The starting design was a nanobody that lay across the β-strands of its target, an AtuA-like ferredoxin-fold domain-containing protein from Pseudomonadota. All structures and binding effects described here came from computation rather than measurement.

Target sequence: MNPPLIAIPLYRLAHSRSGDKGDISNLSLIAWDPECYEALAAQVTEARVAAWFAYRNPRRVTRYTLPTLHAMNFVLEGVLDGGVNDALNLDTHGKSLSFRLLDMTVEVSPALAGRLPDIPGDRPAAA

Starting nanobody, numbered sequentially along the chain: QVQLQESGGGLVQPGGSLRLSCAASGFTHYSYLMYWVRQAPEKGLEWVSTIPATGGFKYYKESVKGRFTVSRDNAKNTLYLQMNSLKPEDAAQYYCATPTYTTHGETEFYRGQGTQVTVSS

This is the structural model for those sequences.
Amino acid sequence: MNPPLIAIPLYRLAHSRSGDKGDISNLSLIAWDPECYEALAAQVTEARVAAWFAYRNPRRVTRYTLPTLHAMNFVLEGVLDGGVNDALNLDTHGKSLSFRLLDMTVEVSPALAGRLPDIPGDRPAAA
Amino acid sequence: QVQLQESGGGLVQPGGSLRLSCAASGFTHYSYLMYWVRQAPEKGLEWVSTIPATGGFKYYKESVKGRFTVSRDNAKNTLYLQMNSLKPEDAAQYYCATPTYTTHGETEFYRGQGTQVTVSS
Repeated sequence: MNPPLIAIPLYRLAHSRSGDKGDISNLSLIAWDPECYEALAAQVTEARVAAWFAYRNPRRVTRYTLPTLHAMNFVLEGVLDGGVNDALNLDTHGKSLSFRLLDMTVEVSPALAGRLPDIPGDRPAAA
Repeated sequence: QVQLQESGGGLVQPGGSLRLSCAASGFTHYSYLMYWVRQAPEKGLEWVSTIPATGGFKYYKESVKGRFTVSRDNAKNTLYLQMNSLKPEDAAQYYCATPTYTTHGETEFYRGQGTQVTVSS
């Protein structure tokens, strides 16, 4: 009998940053440990990310993985209409699409969820 | 640009201890995530530990839990790995690593040249 899974937001499993160039947003997703990485790798697919950002009408979404470092990267083409300064391409006041990525959910075991910190977003710890 | 320099490696007997250091420079503030990884001869790169910028939650490869402790001093931009109860299978070149903002819009991982840990009876 499998234990019921629970849905948690990505920011509990990972950190994300954006690196933007032209109309492309490059979103990292960097898991805290291997178990978090396995959950993210299995569930945060190209198709899910494309659907999540459909409101930006991406031309193409490509996922790259660096398993040894528990990291992946999403290249979202065509999502930064009017360059990086368009408020609709960046969330309000300079926040990147990485914050929106971290609001996605994945299903995990209660055991994994129970040991994860409640770390908000992809913000660095305050300076 | 980011520069990482590992130190503190050496020769130690089984059961011994070493403390590795990683001096980081070239950041305007501080790194969000820091890693320790290692590579034994003819083996791939192996994750050892992760510490977030806050320093509050620390993650370890199962085989080193209870023996290794990662820490950081954000004021000095320095990452540490205290390694106790060392075993022959811990012998490796140890690297610290950090994700960095790419020059081409992609995430990269920057690492130093490493420091050698040798465990011999």

From CDR1, Tyr32 and Leu33 met target His15, while Leu33 and Tyr35 joined Pro99 and Phe109 of CDR3 around target Ile30. CDR2 rested against the target's loop residues Trp32, Asp33 and Pro117, and framework Trp47 against its Asp33, Pro34 and His70. CDR3 added hydrogen bonds to target Ser18, Asn26 and Asn73.

## Step 1: Gly105 and Phe109

Serine in place of Gly105 and leucine in place of Phe109, both in CDR3, were predicted to impair binding. The glycine backbone had hydrogen-bonded to target Asn26, and the phenylalanine had covered target Ile30, Leu66, Leu69 and Ala71. Leucine may have filled that hydrophobic patch less well, but the variant could not be placed reliably and neither substitution was isolated.

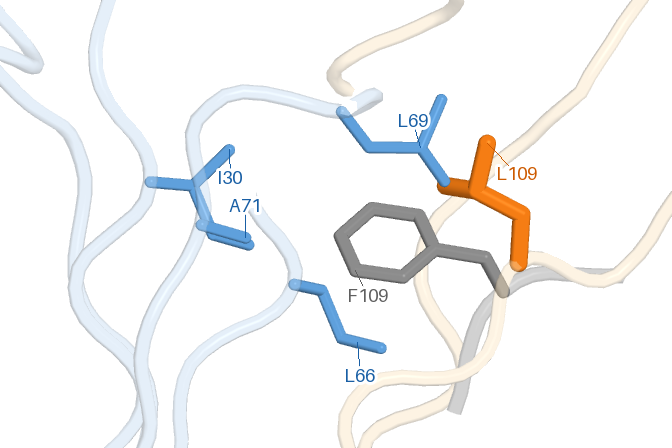
Leucine in place of Phe109, overlaid on the parent's pose near target Ile30, Leu66, Leu69 and Ala71, with the old side chain gray, the new one orange and target residues blue. These views use one predicted model apiece and draw its polar contacts as dashes; the text counts only contacts that most of the models share.

## Step 2: Tyr32, Glu106 and Thr107

With glutamate in place of Tyr32, serine in place of Glu106 and arginine in place of Thr107, predicted binding was weaker. Tyr32 had lain against target His15, Arg17 and Pro124, Thr107 had hydrogen-bonded to target Asn73, and Glu106 had made little contact. No dependable structure emerged, so the lost ring and the bulky arginine were only possible causes.

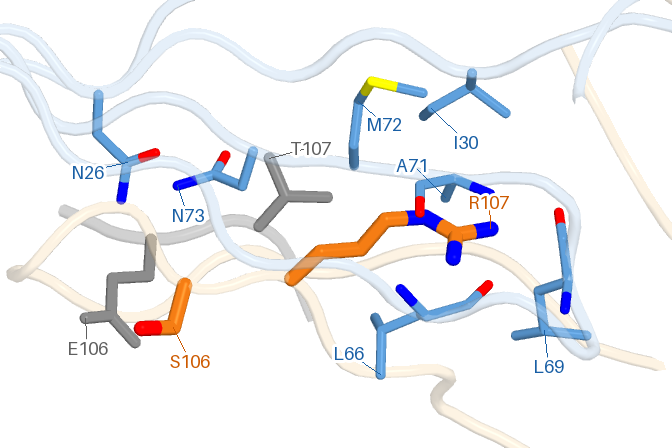
Arginine in place of Thr107 and serine in place of Glu106, overlaid on the parent's pose near target Asn26, Leu66 and Asn73.

## Step 3: Tyr30, Thr54 and Tyr101

Serine in place of Tyr30, isoleucine in place of Thr54 and threonine in place of Tyr101, one in each CDR, came out behind in the prediction. Only Tyr101 had been well engaged, lying along target Arg17 to Gly19 and hydrogen-bonding to the Ser18 backbone. The variant's position was uncertain, and the loss could not be assigned to one substitution.

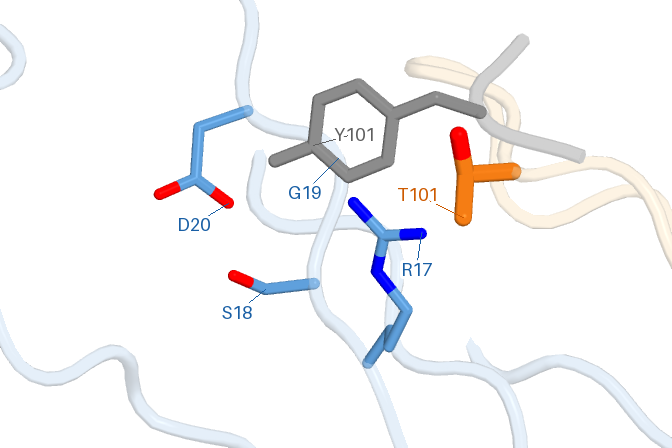
Threonine in place of Tyr101, overlaid on the parent's pose beside target Arg17, Ser18 and Gly19.

## Step 4: Glu106

Glycine in place of Glu106 gave a predicted gain and entered the parent sequence. The glutamate had only grazed target Asn26 and Asn73, and glycine was similarly peripheral. Elsewhere, binder Tyr35 gained a hydrogen bond to the backbone of target Leu69, and Thr102 one to target Asn26, although Tyr32 left target His15 and Arg17. Removing the charge or adding flexibility to CDR3 may have let other residues settle better.

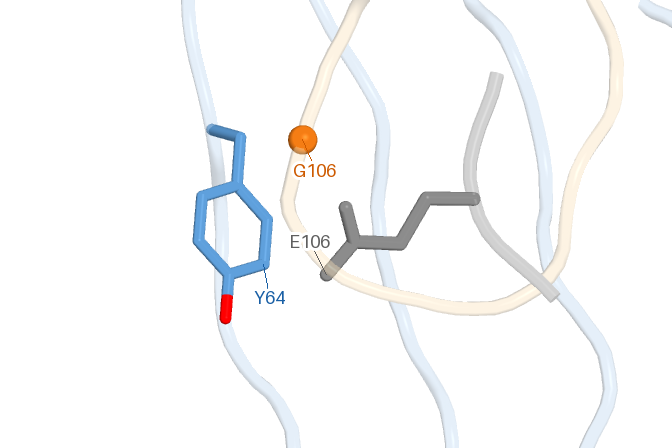
Glycine in place of Glu106 near target Tyr64, with the old binder overlaid on the new pose.

## Step 5: Phe57 and Thr107

For arginine in place of Phe57 and leucine in place of Thr107, the predicted effect was positive, and both were kept. In CDR2, Arg57 preserved the contact with target Pro117 and added a hydrogen bond to the Arg115 backbone. Position 107 traded contact with target Leu66 and a hydrogen bond to Asn73 for packing along the strand from Ala71 to Asn73. Either substitution could have supplied the gain.

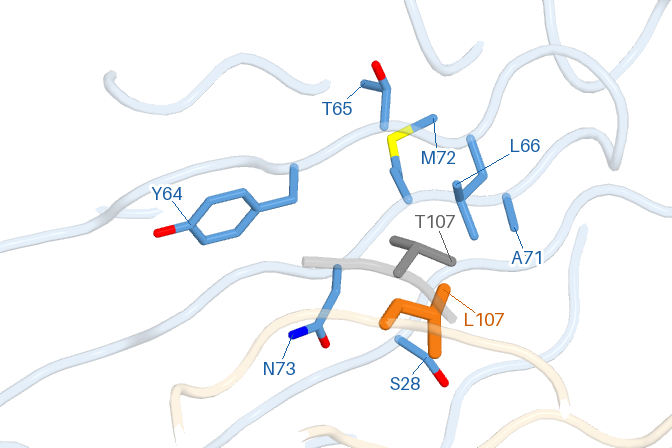
Leucine in place of Thr107 beside target Ala71, Met72 and Asn73.

## Step 6: Gly105

Leucine in place of Gly105 left predicted binding essentially unchanged, and the parent sequence stood. The glycine backbone had by now been hydrogen-bonding to target Asn73, whereas leucine found no lasting contact. That bond therefore seemed to contribute little.

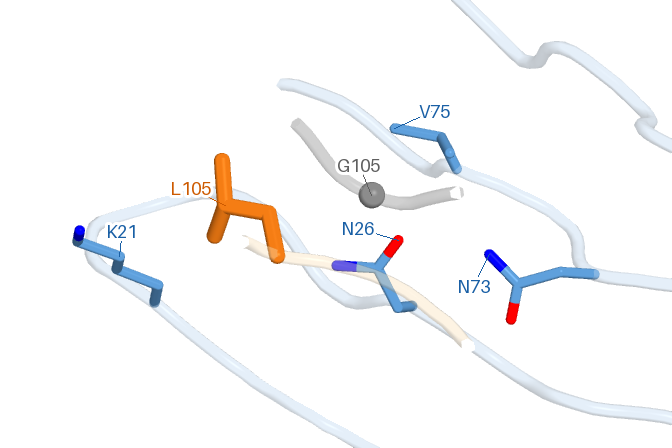
Leucine in place of Gly105 near target Lys21, Asn26, Asn73 and Val75.

## Step 7: Tyr59, Tyr101 and Leu107

Phenylalanine in place of Tyr59, asparagine in place of Tyr101 and aspartate in place of Leu107 produced a large predicted loss. Tyr59 had touched target Trp32, Tyr101 had hydrogen-bonded to target Arg17 and Ser28, and Leu107 had covered target Ala71 to Asn73. Burying a carboxylate where leucine had been would plausibly be costly, but the model gave no trustworthy complex in which to check this.

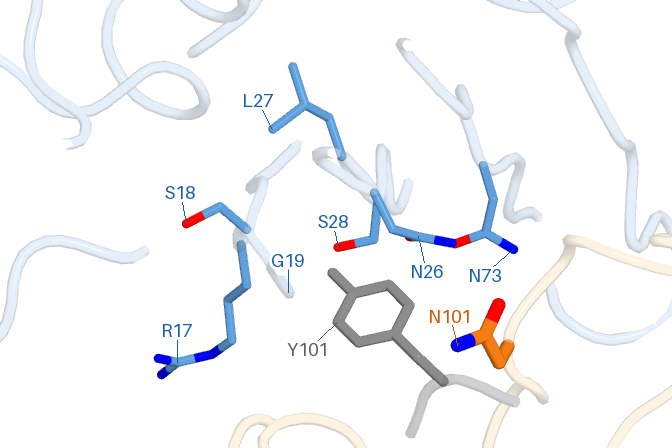
Asparagine in place of Tyr101 with target Arg17, Asn26 and Ser28.

## Step 8: Thr50

Tyrosine in place of Thr50 came out far behind in the prediction. This CDR2 threonine had only brushed target Trp32, and the variant had no well-defined binding position. There was perhaps too little room for an aromatic ring, since sparse contact need not imply an empty pocket.

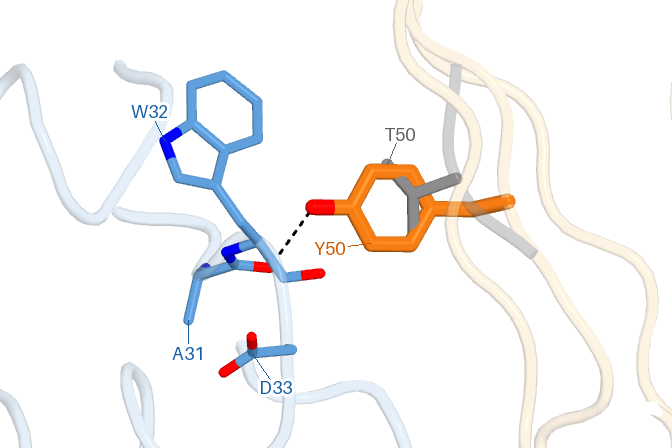
Tyrosine in place of Thr50 beside target Ala31, Trp32 and Asp33.

## Step 9: Gly105

Alanine in place of Gly105 had a neutral predicted effect and was not adopted. Like leucine, it gave up the backbone hydrogen bond to target Asn73 without forming another stable contact, suggesting that side-chain size mattered little here.

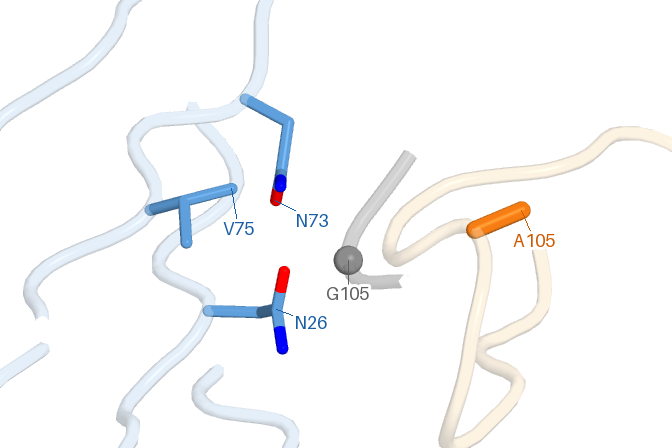
Alanine in place of Gly105 near target Asn26, Asn73 and Val75.

## Step 10: Thr103 and Gly105

Glutamine in place of Thr103 and aspartate in place of Gly105 came out about level in the prediction, and neither was kept. The longer glutamine rested against target Lys21, which threonine had scarcely reached, while position 105 again lost its bond to target Asn73. These changes were either minor or offset each other.

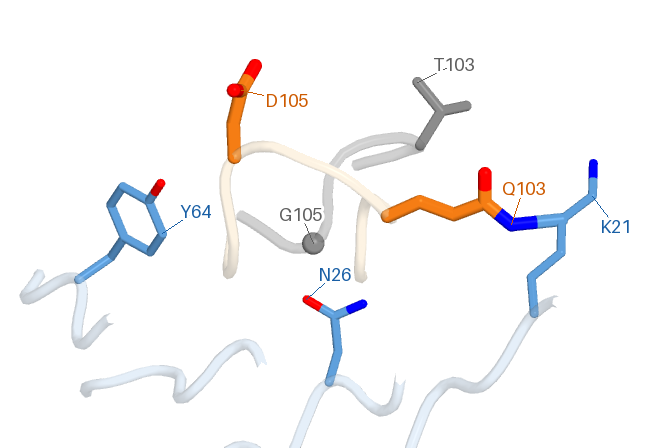
Aspartate in place of Gly105 and glutamine in place of Thr103 near target Lys21, Asn26 and Tyr64, with the old binder overlaid on the new pose.

## Step 11: Gly105

With histidine in place of Gly105, predicted binding was much the same, so glycine remained. Histidine lost the bond to target Asn73 and held no steady partner, although framework Leu45 gained contact with target Thr68. The tolerance of such different side chains suggested that position 105 lay outside the tightly packed interface.

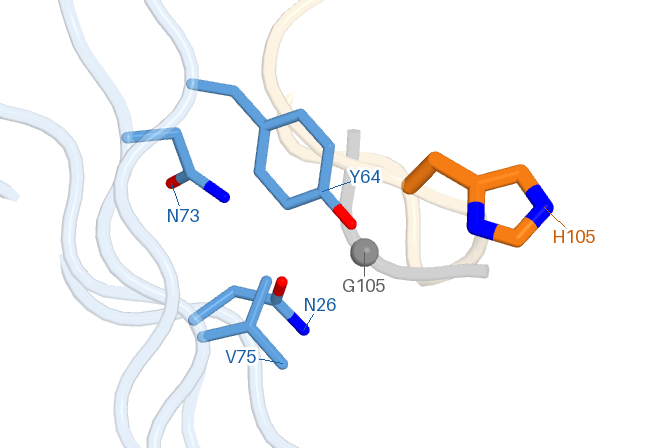
Histidine in place of Gly105 near target Asn26, Tyr64 and Asn73.

## Step 12: Pro52

Tryptophan in place of Pro52 was predicted to improve binding and was carried forward. This CDR2 proline had touched target Gly121 and Asp122, whereas the indole reached His15, Ile30 and Trp32 as well as Asp122. The nanobody shifted, its Thr54 gaining a hydrogen bond to target Asp122 and its Pro99 leaving target Ile30. A broad ring probably covered this aromatic and aliphatic surface better than proline could.

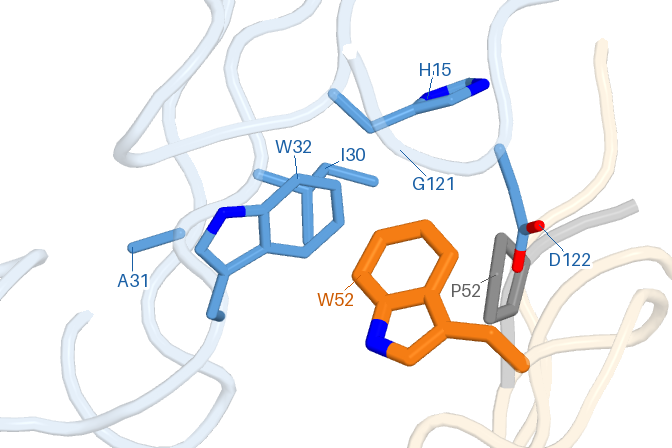
Tryptophan in place of Pro52 with target His15, Ile30, Trp32 and Asp122.

## Step 13: Tyr35, Thr54 and Tyr101

Arginine in place of Tyr35, tyrosine in place of Thr54 and glutamine in place of Tyr101 had a strongly negative predicted effect. Arg35 hydrogen-bonded to the backbone of target Ala31 and Leu69 but lost tyrosine's packing against Leu69. Position 54 exchanged target Asp122 for Pro124, and the hydrogen bond from position 101 moved from target Ser28 to Ser18. A charge beside the nonpolar target Leu69 was a plausible cause, though it was not tested alone.

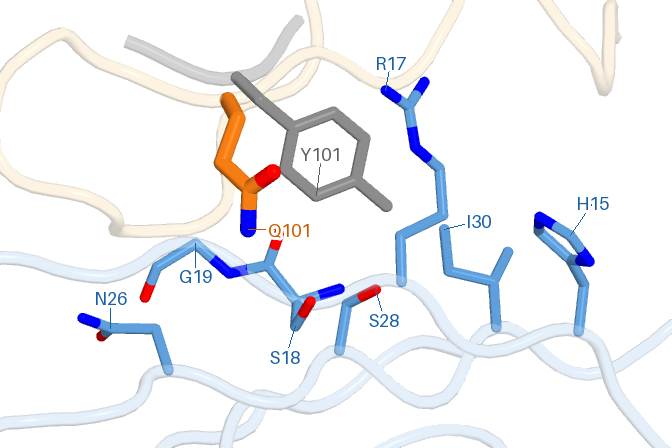
Glutamine in place of Tyr101 near target Arg17, Ser18 and Ser28.

## Step 14: Tyr35

Leucine in place of Tyr35 made predicted binding much weaker. The CDR1 tyrosine had both pressed against target Leu69 and hydrogen-bonded to its backbone, whereas leucine, shorter and without a hydroxyl, hardly reached it. The bond from binder Thr54 to target Asp122 also disappeared. Hydrophobicity alone was apparently insufficient at this site.

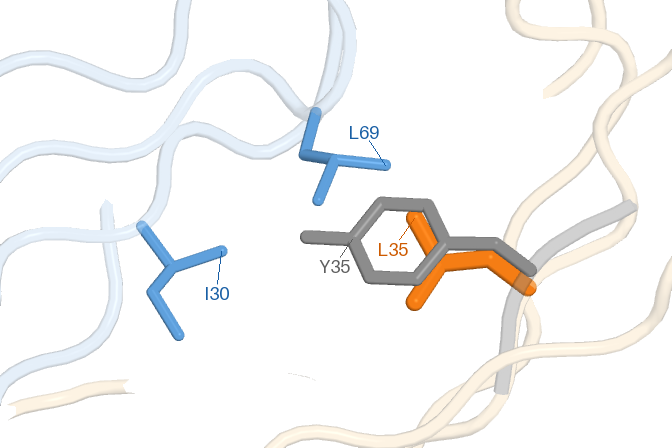
Leucine in place of Tyr35 beside target Ile30 and Leu69.

## Step 15: Leu33, Thr54 and Tyr101

Isoleucine in place of Leu33, tyrosine in place of Thr54 and glutamate in place of Tyr101 came out ahead in the prediction, and all joined the parent sequence. Position 33 loosened its contact with target Ile30, Tyr54 lay against target Asp122 without threonine's hydrogen bond, and Glu101 let go of target Arg17 and Ser28. These contacts did not explain the gain, but Tyr101 was evidently replaceable in this setting.

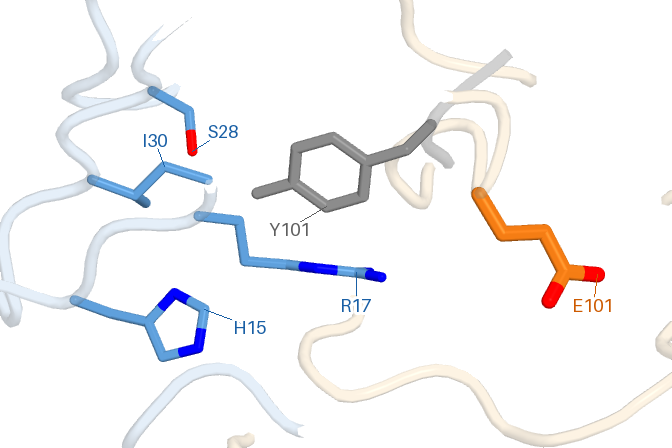
Glutamate in place of Tyr101 with target His15, Arg17, Ser28 and Ile30.

## Step 16: Ala53 and Thr102

Proline in place of Ala53 and asparagine in place of Thr102 were predicted to impair binding severely. Neither original residue had a consistent target contact, and the replacements only skimmed target Asp122 and Lys21, respectively. The contacts offered little explanation, although proline may have constrained CDR2 next to binder Trp52.

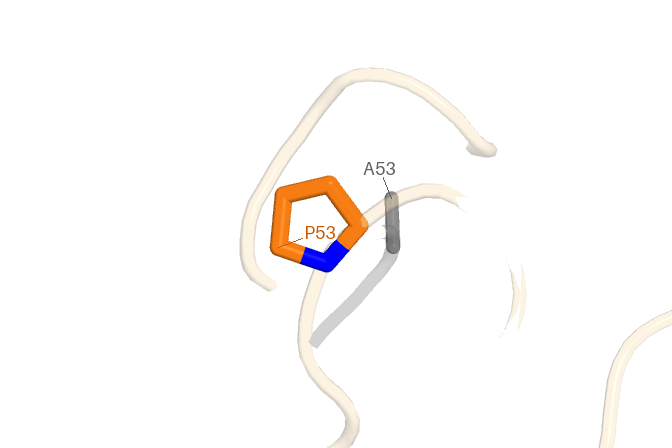
Proline in place of Ala53, with no target residue near enough to be drawn.

## Step 17: Tyr35 and Leu107

Methionine in place of both Tyr35 and Leu107 brought a large predicted loss. Met35 still lay against target Leu69 but lacked the hydrogen bond, while Met107 retained target Ser28 and Asn73 and added Ile30. Given step 14, removal of the tyrosine was the likelier cause.

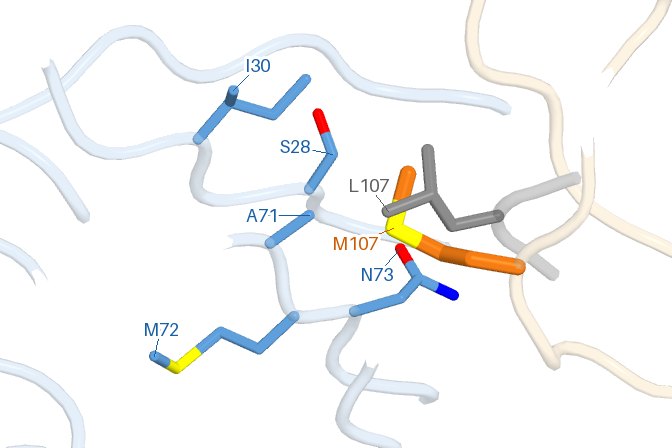
Methionine in place of Leu107 near target Ser28, Ile30 and Asn73.

## Step 18: Tyr32

For phenylalanine in place of Tyr32, the predicted effect was negative. The CDR1 ring still met target His15, Arg17 and Ile30 and also reached Pro124, so lost contacts did not account for the result. The hydroxyl may have suited these partly polar surroundings.

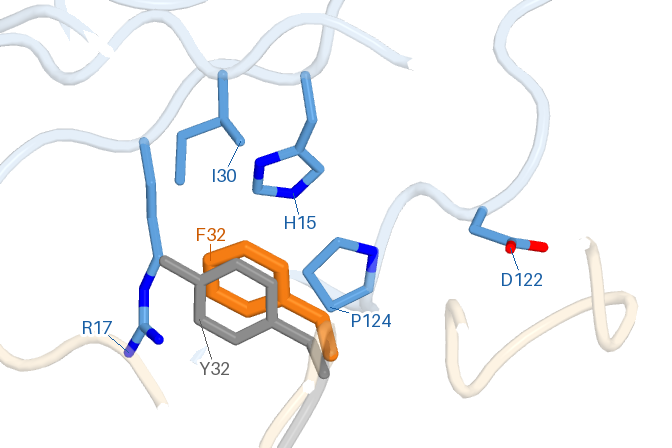
Phenylalanine in place of Tyr32 with target His15, Arg17, Ile30 and Pro124.

## The final design and the target's preferences

The best design was that of step 15, with a confidently modelled interface and far stronger predicted binding than the start. It had acquired Ile33, Trp52, Tyr54, Arg57, Glu101, Gly106 and Leu107.

Final sequence: QVQLQESGGGLVQPGGSLRLSCAASGFTHYSYIMYWVRQAPEKGLEWVSTIWAYGGRKYYKESVKGRFTVSRDNAKNTLYLQMNSLKPEDAAQYYCATPTETTHGGLEFYRGQGTQVTVSS

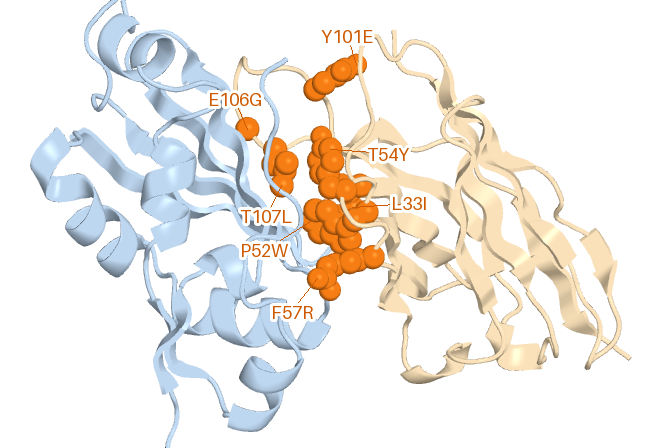
The final complex, with the target pale blue, the binder pale orange and side chains that differ from the start as orange spheres.

The predictions favored a largely aromatic binding surface. Single substitutions supported tyrosine at binder position 35, combining packing and a hydrogen bond at target Leu69; tryptophan at 52, spanning target His15, Ile30 and Trp32; tyrosine over phenylalanine at 32, beside target His15 and Arg17; and glycine over glutamate at 106. Evidence for Phe109 on the target's Leu66, Leu69 and Ala71 patch, nonpolar Leu107 by target Asn73, Tyr54 by target Asp122 and Arg57 by target Pro117 came only from combined substitutions. Binder Leu45, Trp47 and Tyr59 completed the interface but were never varied alone.

Binder position 105 tolerated varied side chains without benefit, and position 101 did not have to stay aromatic. The predictions argued most clearly against replacing Tyr35 or putting a bulky ring at position 50 and, less certainly, against a charge at 107, proline at 53 or a smaller side chain at 109.